Interviewer: The target is a nucleotidyltransferase from Actinomycetes: MFQELLSLELPTADFVIAGSGPMLAHGIKPEIGDLDIVARGAAWKKAISLGEPVPAPLGYVEHVLFFSGNVEVLNGWFAYSVDELIEEADVFSGLNFSPLKRVLEWKTQLARKKDRADIEAIHRYLRTRT

The starting nanobody, numbered sequentially along its chain, is: QVQLQESGGGLVQPGGSLRLSCAASGSISRFPLLGWYRQPPGKQREWVATIMRLGKTFYADSVKGRFAISRDNAKNTVYLQMNDLKPEDTAVYYCNAADDSSQSWGQGTQVTVSS

Structure prediction before any mutation:
């Protein structure tokens, strides 16, 4: 799915990988179901030139699905500032990823049953890095 | 899937305050996102405020510092405290509850800010 993302040729300065993507980049999860790409400006314009934006089921955002949902590009992430998410991103292989602190924040606030294992895994990872 | 009913709207002078309530027919604690939206006359519905399950809040720039969203899980109620109201805040206000797959909307309550 990273190769699929790269094939879209989105300007990398204008997006950040959110959701569980940062966990994959840190090696906390061996695999994830999809990539969630939060895009602005030229990256969002490119995405909507390649696919049709529709309202996402969660939040006041639009999304475009690519590759049978393996890559999801959104024009927002809940009500976080996209500019701030990009500015604070960690860089792995030339791509912006939200910091694990942010991943913990939204997973904790959402408090979904499926997020419990992820929250525990991030905490374990951070303990072994001190 | 949950029924939502707004109340507390009305006519108020500029600079005034109103508190909107949204009563839910079931537990609001299971929804990761609760929010308020509004539809001004002749315009599309726009986002106002969101509160996440554990209390993180977000606001549209136009209301930041004047409006406060809150939730009471024990009463299954979401609130919107609106202070320093302006004529541009005139709208029908809608409560929303959302999860990964669906959203529920209330019927709306009218807020009119007029001198």
């Amino acid at each position: 799915m990273f190769q699929e993302l790269l094939s879209l040729e989105l300007p990398t300065a204008d997006f950040v990988i959110a959701g569980s993507g940062p966990m994959l980049a840190h090696g906390i999860k061996p695999e994830i179901g999809d990539l969630d790409i939060v895009a602005r400006g030229a990256a969002w314009k490119k995405a909507i030139s390649l696919g049709e934006p529709v309202p996402a089921p969660l939040g006041y955002v639009e999304h475009v699905l690519f590759f049978s949902g393996n890559v999801e590009v959104l024009n927002g992430w809940f009500a976080y500032s996209v500019d701030e998410l990009i500015e604070e991103a960690d860089v792995f292989s030339g791509l912006n990823f939200s910091p694990l602190k942010r991943v913990l924040e939204w997973k904790t606030q959402l408090a979904r049953k499926k997020d419990r294992a992820d929250i525990e895994a991030i905490h374990r990872y951070l303990r072994t890095r001190t | 899937q949950v029924q939502l009913q707004e109340s507390g709207g009305g006519l108020v002078q500029p600079g005034g305050s109103l508190r909107l309530s949204c009563a839910a027919s079931g537990s609001i604690s299971r929804f990761p996102l609760l929010g308020w939206y509004r539809q001004p006359p002749g315009k599309q519905r726009e986002w106002v405020a969101t509160i996440m399950r554990l209390g993180k809040t977000f606001y549209a720039d136009s209301v930041k510092g004047r409006f406060a969203i809150s939730r009471d899980n024990a009463k299954n109620t979401v609130y919107l405290q609106m202070n320093d109201l302006k004529p541009e805040d005139t709208a029908v206000y809608y409560c929303n509850a959302a999860d990964d797959s669906s959203q529920s909307w209330g019927q709306g309550t009218q807020v009119t800010v007029s001198s």

Designer: All structures and binding outcomes here are predictions from modeled complexes, not measurements.

Interviewer: Do M52N, G55L and F58Y, together in the nanobody's CDR2, bring about stronger binding than the starting design's?

Designer: No, predicted binding weakens. Met52 originally packs against target Gln109 and Leu110, Gly55's backbone hydrogen-bonds to that glutamine, and Phe58 rests on target Ala79 and Tyr80. The variant has no reliable pose, and no single swap can be blamed.

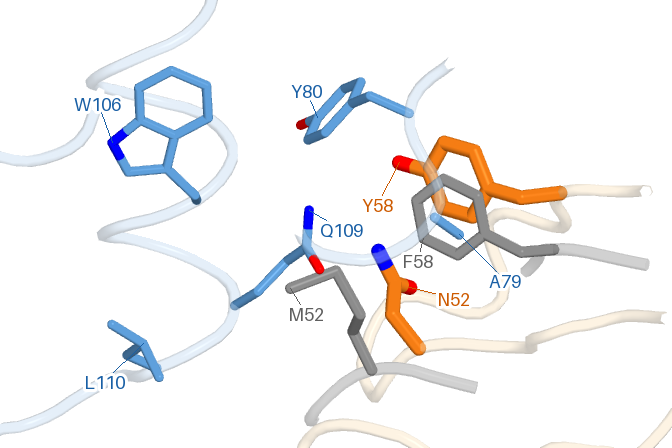
M52N and F58Y near target Ala79, Tyr80, Gln109 and Leu110, with old side chains gray, new ones orange and target residues blue. Each close-up shows one of several predicted models, with close polar atoms joined by dashes; the text goes by what most predictions agree on, which may be fewer bonds.

Interviewer: Does D100A compromise binding relative to the incumbent, the best design so far?

Designer: Yes, the prediction is worse. Asp100 in CDR3 forms salt bridges with target Arg112 and Lys114. Alanine has no charge to offer them, which probably explains why the pose becomes uncertain.

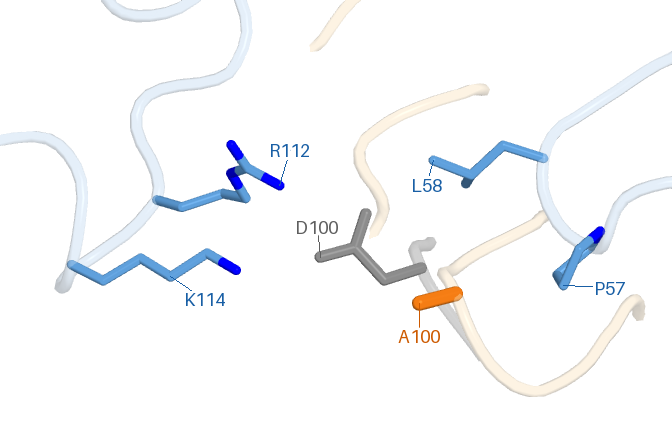
D100A beside target Arg112 and Lys114.

Interviewer: Should the combination of L54S, F58L and D100N be considered a gain-of-binding variant?

Designer: No, it is predicted to lose binding. It shrinks Leu54, which lies against target Thr108 and Gln109, removes the ring at binder position 58 and neutralizes Asp100. Without a trustworthy pose, I can't separate their effects.

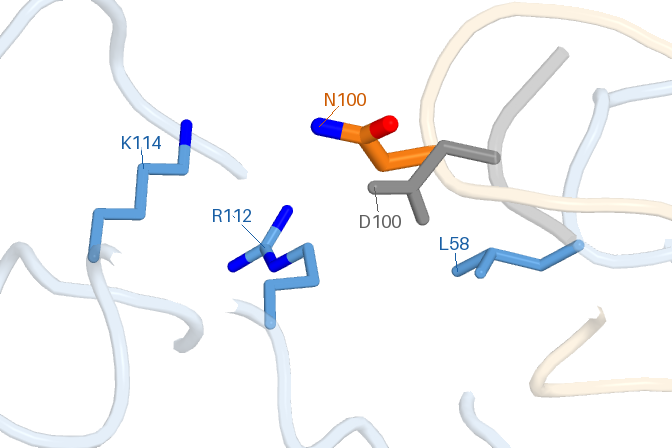
D100N near target Leu58, Arg112 and Lys114.

Interviewer: Do L33R, A98G and S101Y together strengthen binding?

Designer: No, modeled binding weakens, leaving no clear pose. Leu33 in CDR1 packs on target Leu58 and Phe78, while Ala98 and Ser101 in CDR3 only graze target Leu58 and Pro57, respectively. A charge on that greasy patch is a plausible cause, but it isn't isolated.

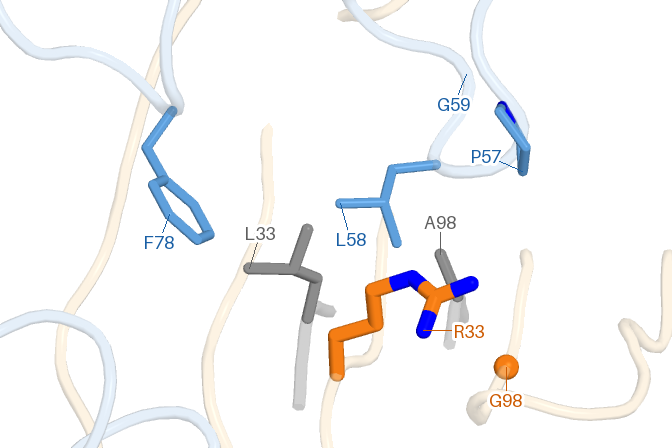
L33R and A98G near target Pro57, Leu58 and Phe78.

Interviewer: Does M52E compromise binding?

Designer: Yes, it is expected to, and the model finds no dependable pose. Methionine lays a flexible, nonpolar chain against target Gln109 and Leu110. Glutamate would probably have to shed water there without gaining a positive partner.

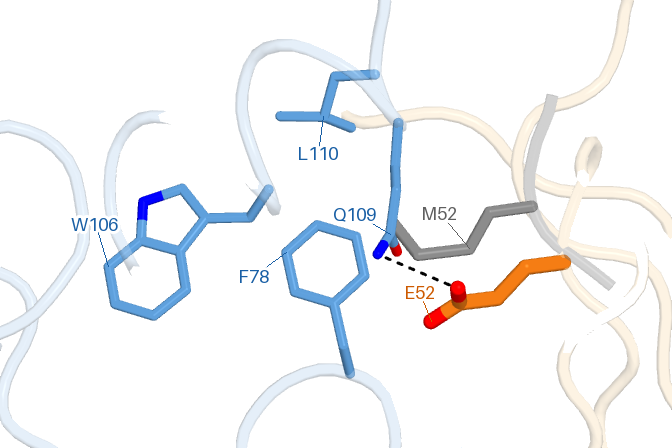
M52E among target Phe78, Trp106, Gln109 and Leu110.

Interviewer: Should L33A count as a gain of binding?

Designer: No, it is a predicted loss, with an unresolved pose. Alanine stays nonpolar but is likely too short to reach target Leu58 and Phe78 as leucine does, so size seems to matter.

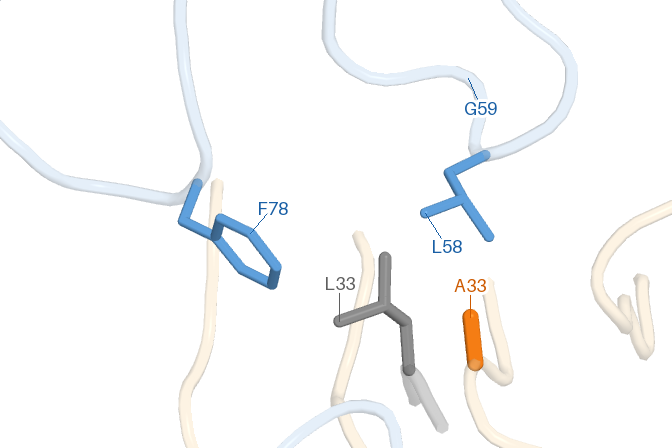
L33A beside target Leu58 and Phe78.

Interviewer: Does D100N alone bring about stronger binding?

Designer: No, computed binding weakens and the placement is unreliable. Asparagine keeps roughly aspartate's shape but cannot form salt bridges with target Arg112 and Lys114. Taken with the alanine result, that suggests the charge is what counts.

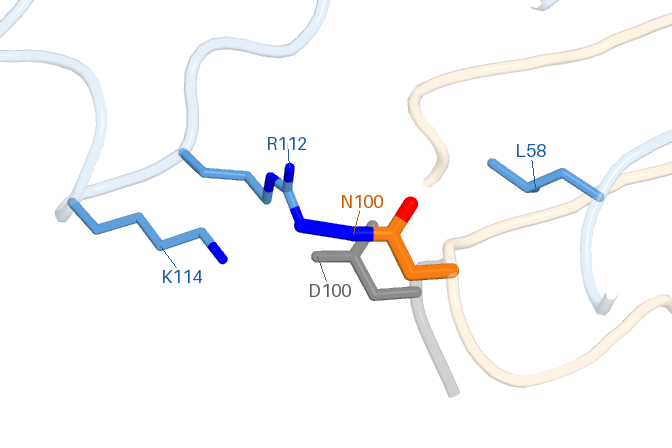
D100N facing target Arg112 and Lys114.

Interviewer: Does S102G compromise binding?

Designer: No, it's a predicted improvement and becomes the incumbent. Serine and glycine alike only brush target Pro57, but binder Asn96 now packs against target Tyr60 and hydrogen-bonds to it. Glycine's backbone freedom may let CDR3 settle differently.

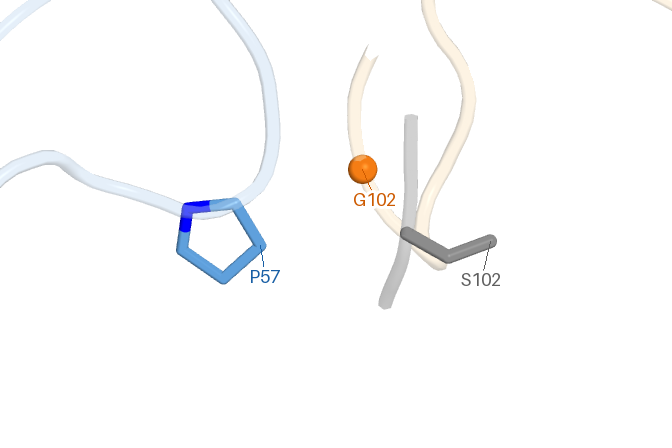
S102G near target Pro57.

Interviewer: Is L33H a gain-of-binding variant?

Designer: No, it shows a large predicted loss against the new incumbent. Leu33 now touches target Tyr60 as well as Leu58 and Phe78. Histidine gives no credible pose, perhaps because its flat, polar ring suits that hydrophobic cluster poorly.

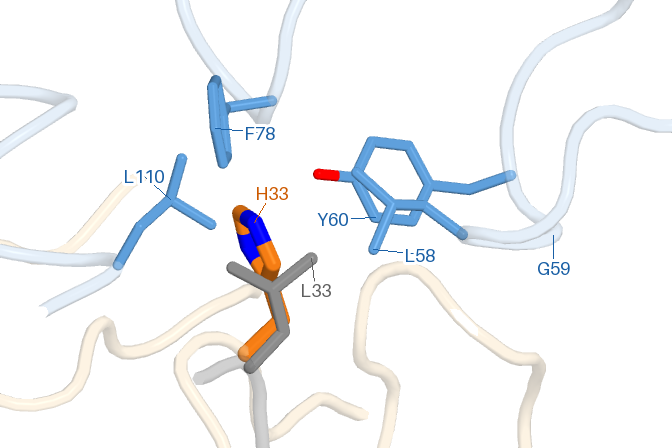
L33H among target Leu58, Tyr60 and Phe78.

Interviewer: Do L33K, L34M and D99S together give stronger binding?

Designer: No, predicted binding weakens sharply and the pose is left in doubt. Binder Leu34 only skims target Tyr60, and binder Asp99 skims target Pro57 and Leu58. Losing the well-packed Leu33 is the natural suspect, given the single swaps there, though this step can't prove it.

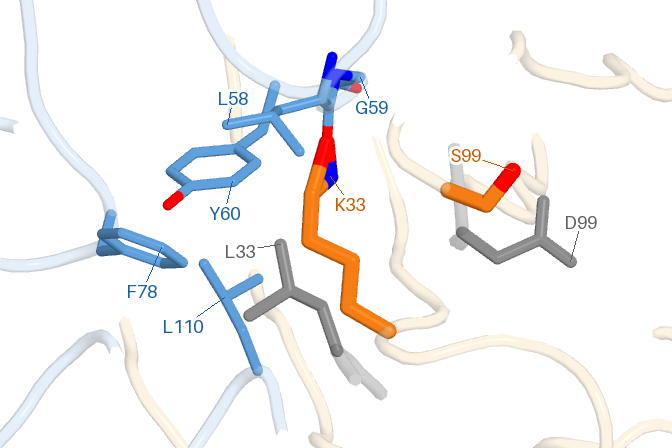
L33K and D99S near target Leu58, Tyr60 and Phe78.

Interviewer: Does K56R compromise binding?

Designer: Yes, in the prediction it does. Lys56 in CDR2 packs on target Tyr80, Glu105 and Gln109, and forms a salt bridge with Glu105 close to the target's positive Arg102. Arginine keeps the charge, and with no settled pose the contacts don't explain the loss.

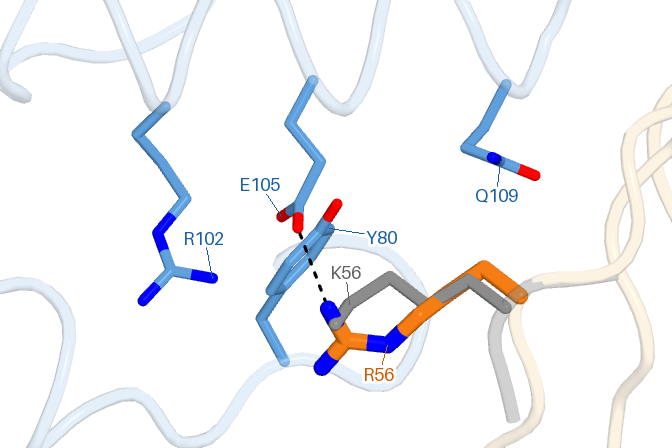
K56R near target Tyr80, Arg102, Glu105 and Gln109.

Interviewer: Should F58K be considered a gain of binding?

Designer: Yes, a large predicted gain, and it becomes the incumbent. Phenylalanine simply packs on target Ala79 and Tyr80. Lysine packs on target Tyr60 and Ala79, and hydrogen-bonds to Tyr60 and the backbone of Tyr80. A long carbon chain with a hydrogen-bonding tip seems to suit this spot.

Its neighbors rearrange too. The binder's framework Trp47 moves from target Ala79 to Tyr60, and binder Met52 adds target Phe78 and Ala79. Binder Lys56 loses its salt bridge and packing with target Glu105, a cost apparently outweighed.

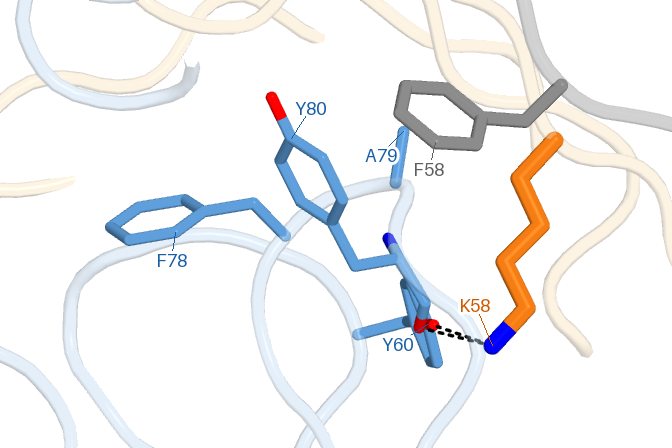
F58K among target Tyr60, Phe78, Ala79 and Tyr80.

Interviewer: Does R53N bring about stronger binding?

Designer: Yes, stronger binding is predicted, so it carries forward. Both residues, in CDR2, pack on target Leu110 and Ala111. Arginine's hydrogen bond to the Leu110 backbone goes, but Asn53 and binder Leu54 now each bond backbone to backbone with target Gln109. The shorter side chain may let the loop sit more snugly.

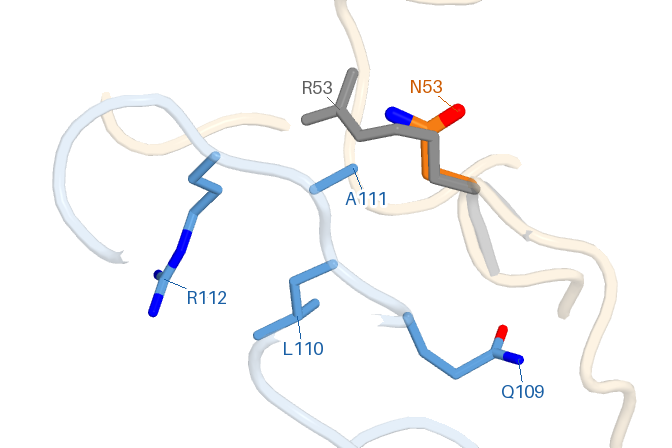
R53N beside target Gln109, Leu110, Ala111 and Arg112.

Interviewer: Do I28L, R30D and L34A together compromise binding?

Designer: No, they are a predicted improvement, and all three join the incumbent. None of these CDR1 positions touches the target steadily, before or after. Elsewhere, binder Asn53 gains a hydrogen bond to the backbone of target Leu110, while binder Gln103 loses one to the backbone of target Pro57. The effect looks indirect, and I can't credit any one swap.

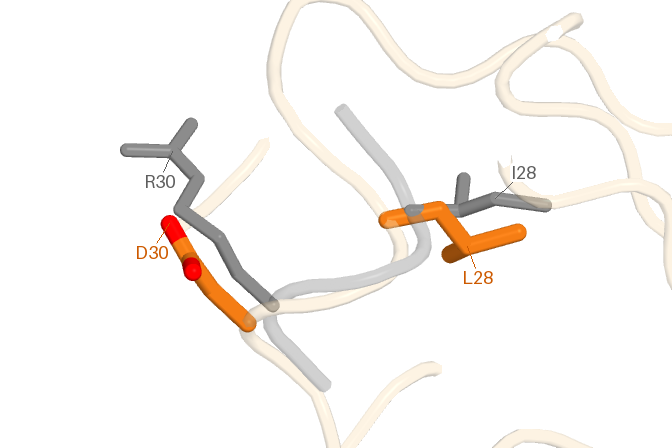
I28L and R30D, with no target residue close enough to be drawn.

Interviewer: Is K56R a gain-of-binding variant in this background?

Designer: No, it is about neutral in the prediction, so lysine stays. Both residues pack on target Ala79, Tyr80 and Gln109. Arginine restores the salt bridge to target Glu105 and hydrogen-bonds to the Ala79 backbone, yet still sits near the like-charged Arg102. Added contacts need not improve a design, and the earlier loss suggests this swap's effect depends on its surroundings.

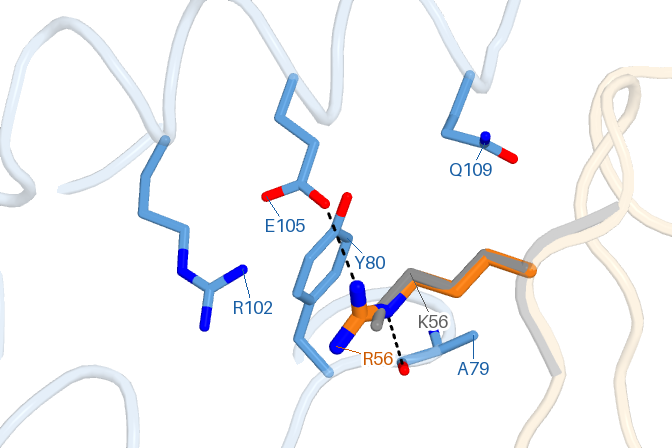
K56R among target Ala79, Tyr80, Arg102, Glu105 and Gln109.

Interviewer: Which design comes out best overall?

Designer: The one carrying I28L, R30D, L34A, R53N, F58K and S102G. Its modeled interface is confident, and its predicted binding is far better than the start's: QVQLQESGGGLVQPGGSLRLSCAASGSLSDFPLAGWYRQPPGKQREWVATIMNLGKTKYADSVKGRFAISRDNAKNTVYLQMNDLKPEDTAVYYCNAADDSGQSWGQGTQVTVSS

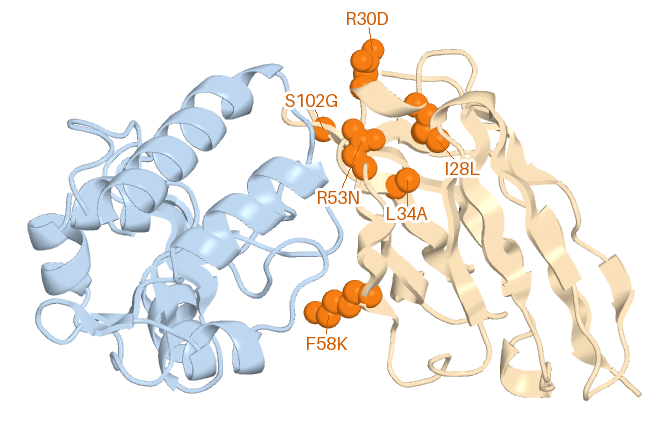
The final complex, with the target pale blue, the binder pale orange and side chains that differ from the start as orange spheres.

Interviewer: What does this target want from a binder?

Designer: The predictions favor hydrophobic packing flanked by specific polar contacts. Binder position 33 suits leucine, against target Leu58 and Phe78. Position 52 suits methionine, between the target's Phe78–Tyr80 loop and its helical Trp106, Gln109 and Leu110. Position 58 favors lysine, bonding to target Tyr60 and the Tyr80 backbone, while framework Tyr37 and Trp47 also pack on Tyr60.

Binder residues 53 to 56 hold target Gln109 through their backbone, with asparagine preferred to arginine at 53. Position 100 calls for aspartate's negative charge opposite target Arg112 and Lys114, and glycine is favored over serine at 102.

The predictions argue against shrinking Leu33 or making it polar, putting an acid at 52 and neutralizing Asp100, and they show no advantage for arginine at 56.